# A minibinder along the strand edge of a FeoA-like protein

The starting design is an 87-residue minibinder that lays one strand alongside a strand of its target, a bacterial ferrous iron transporter FeoA-like domain-containing protein. All structures and outcomes here are a model's predictions, plausible but untested by experiment.

Target sequence: MVSLVEIKVGQRVEILDFIDSTVSRFFSCFGIEKGQQITCIAKPGPVIIQRNQQEIAVGRDLSKQIYVKVI

Starting binder: GVIIARAEAEVPDPEDPSVRARAEVSLEARPGLPPYVAVRIYDLRLPRGAPPRTLTIPEEDVDEPFLAWLARRSPEIARLVLAVLAQ

In silico complex, binder last:
Amino acid sequence: MVSLVEIKVGQRVEILDFIDSTVSRFFSCFGIEKGQQITCIAKPGPVIIQRNQQEIAVGRDLSKQIYVKVI
Amino acid sequence: GVIIARAEAEVPDPEDPSVRARAEVSLEARPGLPPYVAVRIYDLRLPRGAPPRTLTIPEEDVDEPFLAWLARRSPEIARLVLAVLAQ
Repeated sequence: MVSLVEIKVGQRVEILDFIDSTVSRFFSCFGIEKGQQITCIAKPGPVIIQRNQQEIAVGRDLSKQIYVKVI
Repeated sequence: GVIIARAEAEVPDPEDPSVRARAEVSLEARPGLPPYVAVRIYDLRLPRGAPPRTLTIPEEDVDEPFLAWLARRSPEIARLVLAVLAQ
């Protein structure tokens, strides 16, 4: 288990959990939920994640608050 | 959610510059969330109603490295993002 900020470009991960419900609610509004698989496509400053036709830029502070596993 | 600012243009598709797309960029707010920029890219070859490709970024996370990355993919979309943030 690692945080989203730690993954490398090209890695595919499964979302395991969020640090608290506020963080969970924020990502849920953009369709990012526990159990989903996402790919890191870039890390220019924020971590850019992709699922299907949806890309989301996640700032470094928020990326530390999402727990994932590399798959 | 509430749209605070909006811009749109026909642009070359970021994934294939020979294809035309419509980019809609908005600065949006929802209760309980920080403001965020939403980019919606509609491939003009597809039927009306086809879902767009999207890019979402919280306003606070729009920094120079992000804009440089975005501009390499599409200078036109990067300009739209800057335009909505300037409003």

Binder Thr54 and Thr56 make backbone hydrogen bonds with target Gln53, Glu55 and Ala57. On one flank, binder Leu33, Pro34 and Tyr36 cover the target helix bearing Phe26 and Phe30. On the other, the binder's first helix rests against target Pro44, Pro46 and Ile48.

Each design modifies the baseline, the best so far. Substitutions and unqualified residues belong to the binder.

## The flanks and the scaffold behind them

Problem: Pro65 rests on target Pro44, and Arg73 forms a salt bridge with target Glu55. What does p.Pro65Val + p.Arg73Gln do?

Solution: It is predicted to be strongly deleterious. Val65 still meets target Pro44, but the bridge disappears and Phe66 leaves target Ala57. Losing the charge pair is a plausible cause, though neither substitution is tested alone.

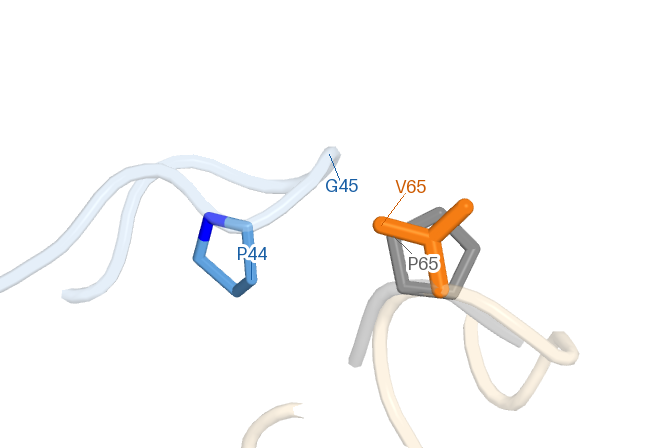
Substitution p.Pro65Val beside target Pro44 and Gly45, with the old side chain gray, the new orange and target residues blue. The close-ups each come from a single predicted structure, whose polar contacts are dashed; the description keeps to bonds found in a majority of the models.

Problem: Neither Ile41 nor Arg45 steadily touches the target. How does p.Ile41Val + p.Arg45Ser fare?

Solution: It is superior by the score, and both substitutions enter the baseline. The new residues make no steady contact either, so contacts do not explain the gain.

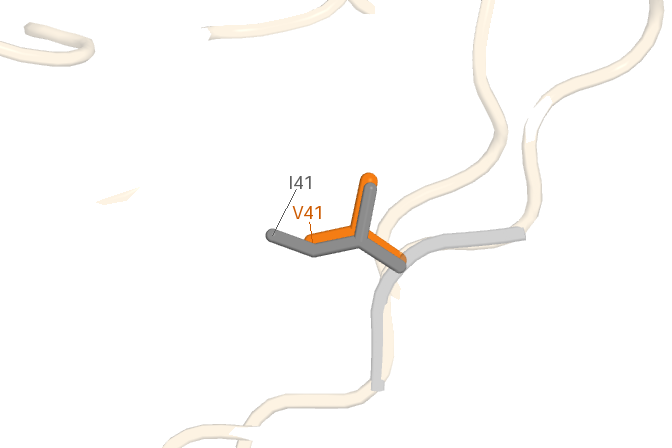
Substitution p.Ile41Val, with no target residue nearby.

Problem: Loop residue Leu33 lies against target Phe26 and Cys29. What follows from p.Leu33Arg?

Solution: The modelled interaction gets weaker. Arg33 keeps target Phe26 but loses Cys29, and contacts shift elsewhere. A charged group probably suits this nonpolar patch less well.

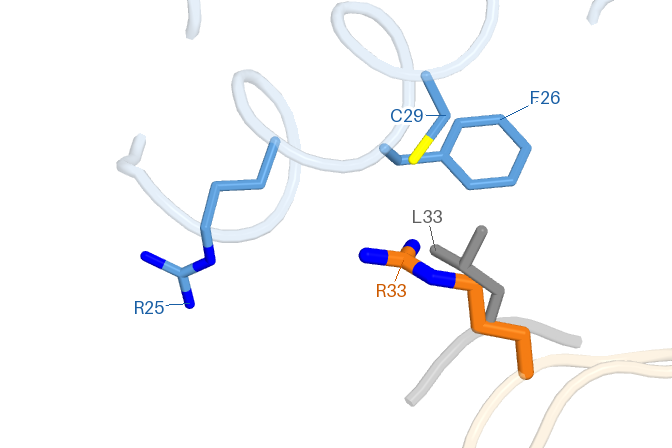
Substitution p.Leu33Arg beside target Arg25, Phe26 and Cys29.

Problem: Arg48 sits in a loop without steady target contact. Does reversing its charge with p.Arg48Glu matter?

Solution: The change is predicted to be neutral and is not kept. Glu48 also stays clear, presumably leaving the interface undisturbed.

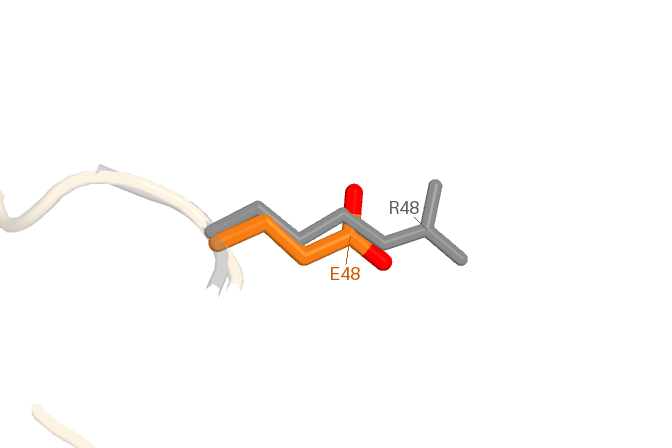
Substitution p.Arg48Glu, with no target residue nearby.

Problem: Pro34 touches target Phe26, and Pro65 target Pro44. What about p.Pro34Leu + p.Pro65Leu?

Solution: The design is about level by the score, so the prolines stay. Both contacts survive, Leu65 adds target Gly45, and Tyr36 reaches target Phe26. One nonpolar side chain apparently stands in for another.

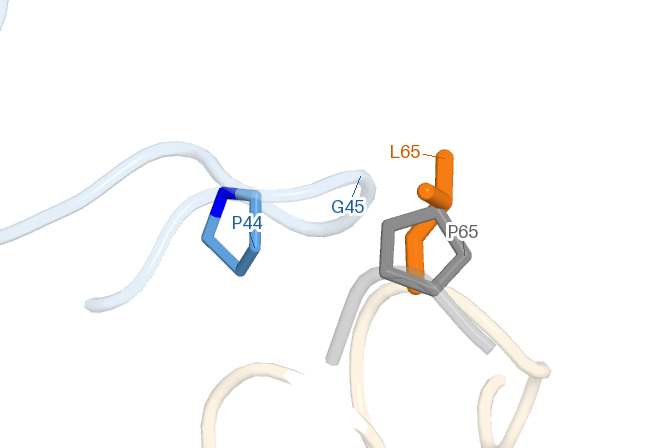
Substitution p.Pro65Leu beside target Pro44 and Gly45.

## The paired strand and outlying positions

Problem: Arg30 grazes target Cys29, while Leu55 lies against target Glu55. What happens with p.Arg30Trp + p.Leu55Arg?

Solution: The design is far inferior by the score, and the model cannot place it reliably. Arginine might seem a natural partner for glutamate, but no dependable contacts show what either substitution does.

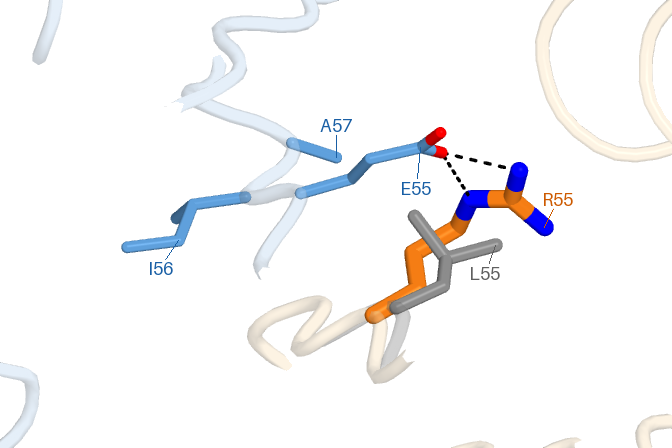
Substitution p.Leu55Arg beside target Glu55, Ile56 and Ala57.

Problem: Pro12 has no steady target partner; Ile57 meets target Ala57. How does p.Pro12Glu + p.Ile57Pro compare?

Solution: The pair is predicted to be highly deleterious, leaving the binder's placement uncertain. Proline restricts the backbone and lacks an amide hydrogen, so it may distort the pairing strand, although Glu12 could contribute.

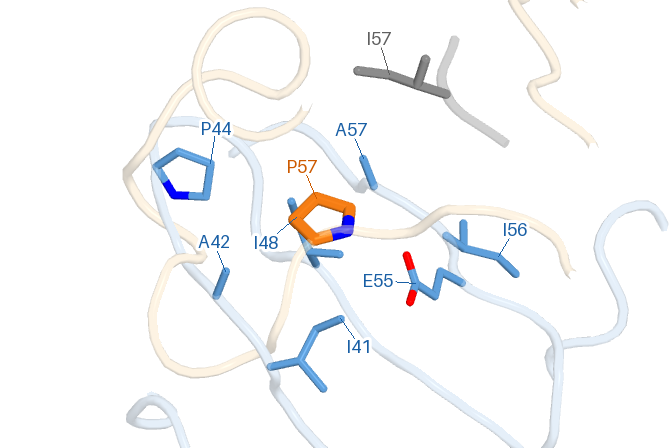
Substitution p.Ile57Pro, overlaid on the earlier design's pose, near target Ile48, Glu55, Ile56 and Ala57.

Problem: Loop residue Val19 makes no lasting target contact. What does p.Val19Asp bring?

Solution: The modelled interaction is essentially unchanged, and the baseline stands. Asp19 finds no target partner either, which probably explains the tolerance.

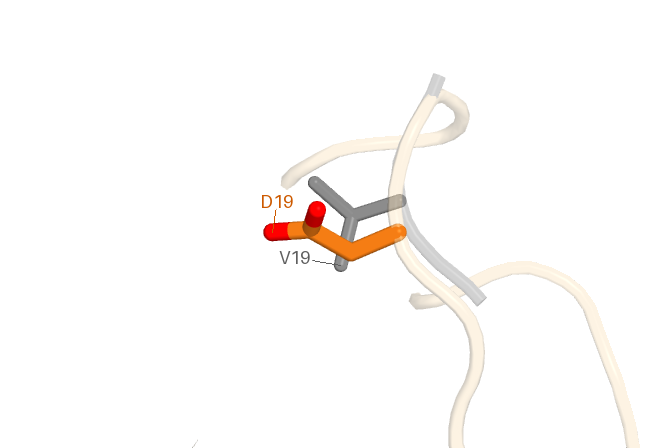
Substitution p.Val19Asp, with no target residue nearby.

Problem: Arg53 leans on target Gln53. How does the strand take p.Arg53Val?

Solution: The modelled interaction gets much weaker. Val53 still touches target Gln53, while Phe66 loses target Ala57. Arginine's length or charge may matter, but the local contacts do not show why.

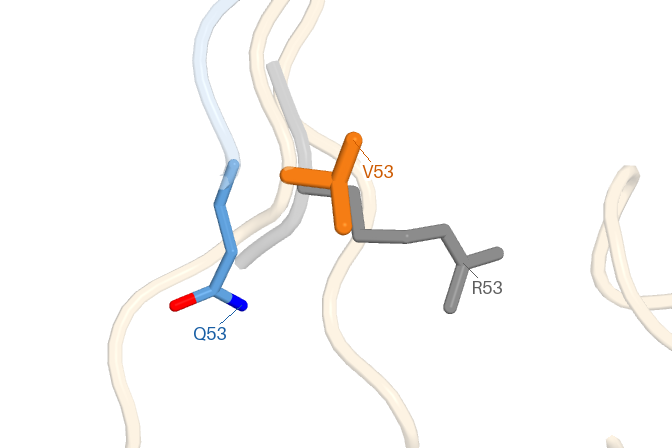
Substitution p.Arg53Val beside target Gln53.

Problem: Leu55 and Ile57 meet target Glu55 and Ala57, respectively. What comes of p.Leu55Lys + p.Ile57Phe?

Solution: By the score it is far inferior, and no trustworthy arrangement emerges. Added charge, added bulk or both may upset packing along the strand.

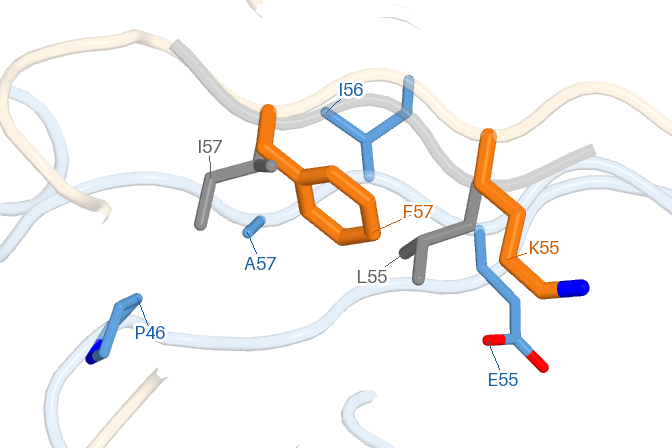
Substitutions p.Leu55Lys + p.Ile57Phe near target Pro46, Glu55, Ile56 and Ala57.

## The strand and its neighbouring loops and helix

Problem: Asp63 only brushes target Gly45 and Pro46. What would the aromatic ring of p.Asp63Phe do?

Solution: It is predicted to be deleterious. Phe63 settles on target Pro46, and Arg30 and Leu33 gain contacts, but Asp61, Pro65 and Phe66 lose packing against target Gly59, Pro44 and Ala57. The ring seems to displace its neighbours.

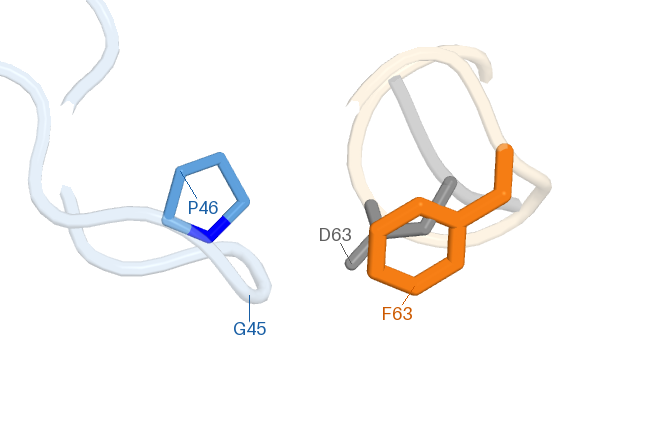
Substitution p.Asp63Phe beside target Gly45 and Pro46.

Problem: Leu33 covers target Phe26 and Cys29; Thr54 pairs through its backbone with target Gln53 and Glu55. What about p.Leu33Tyr + p.Thr54His?

Solution: The modelled interaction becomes far weaker. Tyr33 touches target Phe26 and hydrogen-bonds to its backbone but loses target Cys29, while His54 keeps the strand pairing. Asp61 and Phe66 also shift contacts, suggesting that the larger side chains reseat the binder.

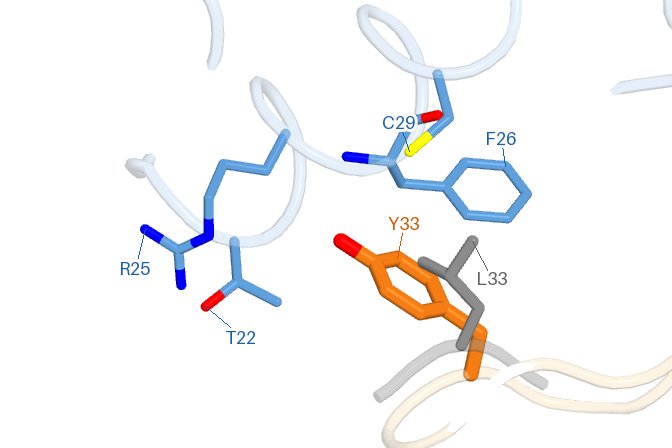
Substitution p.Leu33Tyr beside target Thr22, Arg25, Phe26 and Cys29.

Problem: Pro65 meets target Pro44, and Phe66 spans target Pro46, Ile48 and Ala57. Where does p.Pro65Phe + p.Phe66Met lead?

Solution: The design is inferior by the score. Phe65 hardly reaches target Pro44, and Met66 holds target Pro46 and Ile48 but misses Ala57. The helix probably fits less snugly, despite some contacts gained elsewhere.

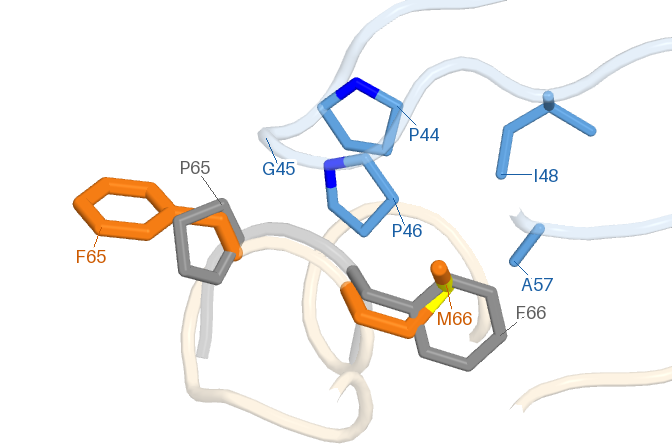
Substitutions p.Pro65Phe + p.Phe66Met near target Pro44, Pro46, Ile48 and Ala57.

Problem: Arg53 contacts target Gln53, and Leu55 target Glu55. How does p.Arg53Lys + p.Leu55Tyr turn out?

Solution: A strongly deleterious effect is predicted, with no reliable docking. Lysine preserves the charge, so suspicion falls on its shorter reach or on tyrosine's bulk, which this design cannot separate.

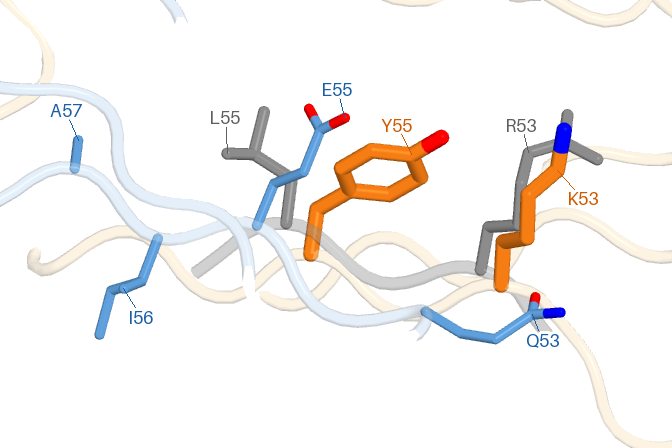
Substitutions p.Arg53Lys + p.Leu55Tyr near target Gln53, Glu55, Ile56 and Ala57.

Problem: Thr54 bonds to the backbone of target Gln53 and Glu55, and Asp63 skims target Gly45 and Pro46. What does p.Thr54Val + p.Asp63Glu change?

Solution: The result is far inferior by the score. Val54 retains the backbone bonds, Glu63 has no steady contact, and Asp61 loses its packing against target Gly59. These modest shifts hardly explain so large a drop.

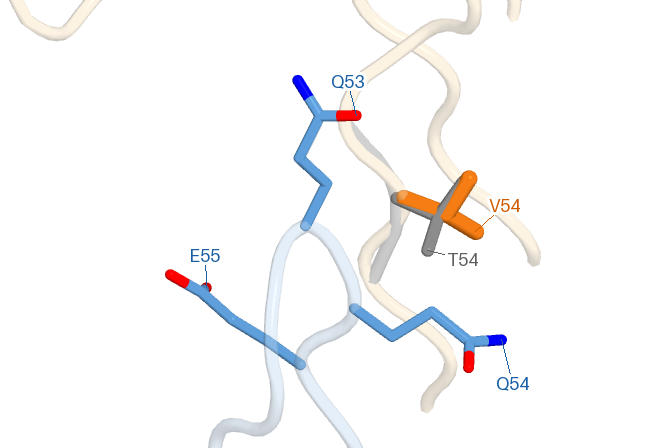
Substitution p.Thr54Val beside target Gln53, Gln54 and Glu55.

Problem: Asp61 touches target Gly59 and hydrogen-bonds to its backbone, while Arg73 pairs with target Glu55. What is the effect of p.Asp61Asn + p.Arg73Lys?

Solution: The modelled interaction weakens. Asn61 moves to target Pro46 and the backbone of target Ala57, and Lys73 makes no steady contact. Positive charge alone seems insufficient for the bridge, though either substitution could be responsible for the decline.

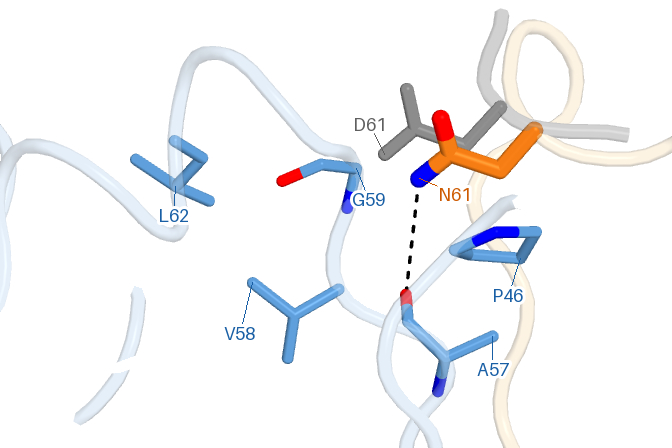
Substitution p.Asp61Asn near target Pro46, Ala57 and Gly59.

Problem: Pro58, on the pairing strand, touches target Phe26. What results from p.Pro58Arg?

Solution: It is predicted to be beneficial and joins the baseline. Arg58 keeps target Phe26 and also reaches target Leu62. Its long aliphatic stem probably covers nonpolar surface beyond proline's reach.

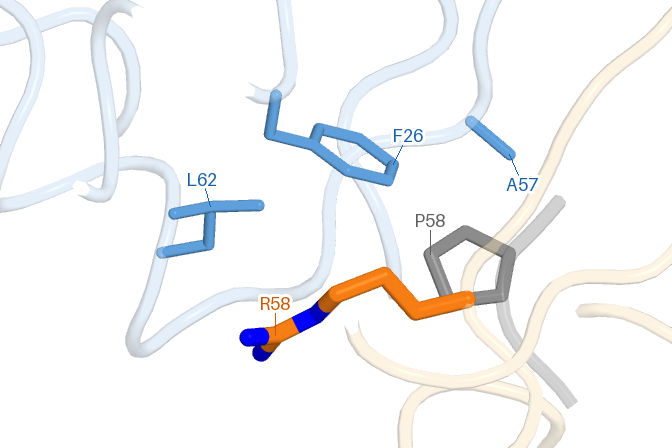
Substitution p.Pro58Arg near target Phe26, Ala57 and Leu62.

## The whole interface

The best design carries p.Ile41Val + p.Arg45Ser + p.Pro58Arg. It is far superior to the start by the score, and its interface is confidently predicted.

Final binder: GVIIARAEAEVPDPEDPSVRARAEVSLEARPGLPPYVAVRVYDLSLPRGAPPRTLTIREEDVDEPFLAWLARRSPEIARLVLAVLAQ

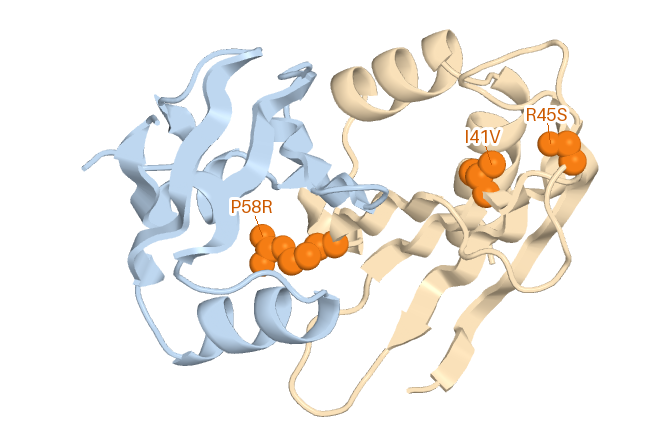
The final complex, with the target pale blue, the binder pale orange and side chains that differ from the start as orange spheres.

The predictions favor a strand paired through the backbones of Thr54 and Thr56, with arginine at 53, aliphatic Leu55 and Ile57, and a long Arg58 extending to target Phe26 and Leu62. Against the target helix they favor leucine at 33, supported by nonpolar Pro34 and aromatic Tyr36. On the other flank, Asp61 bonds to target Gly59, aromatic Phe66 and Trp69 cover target Ile48 and its neighbouring prolines, and Arg73 reaches target Glu55. Leucines at 34 and 65 are tolerated together.

The predictions discourage arginine at 33, valine at 53 and phenylalanine at 63. On the evidence of paired substitutions only, they also discourage replacing Thr54, Leu55, Ile57, Asp61, Phe66 or Arg73. A new contact looks most useful when the existing ones survive.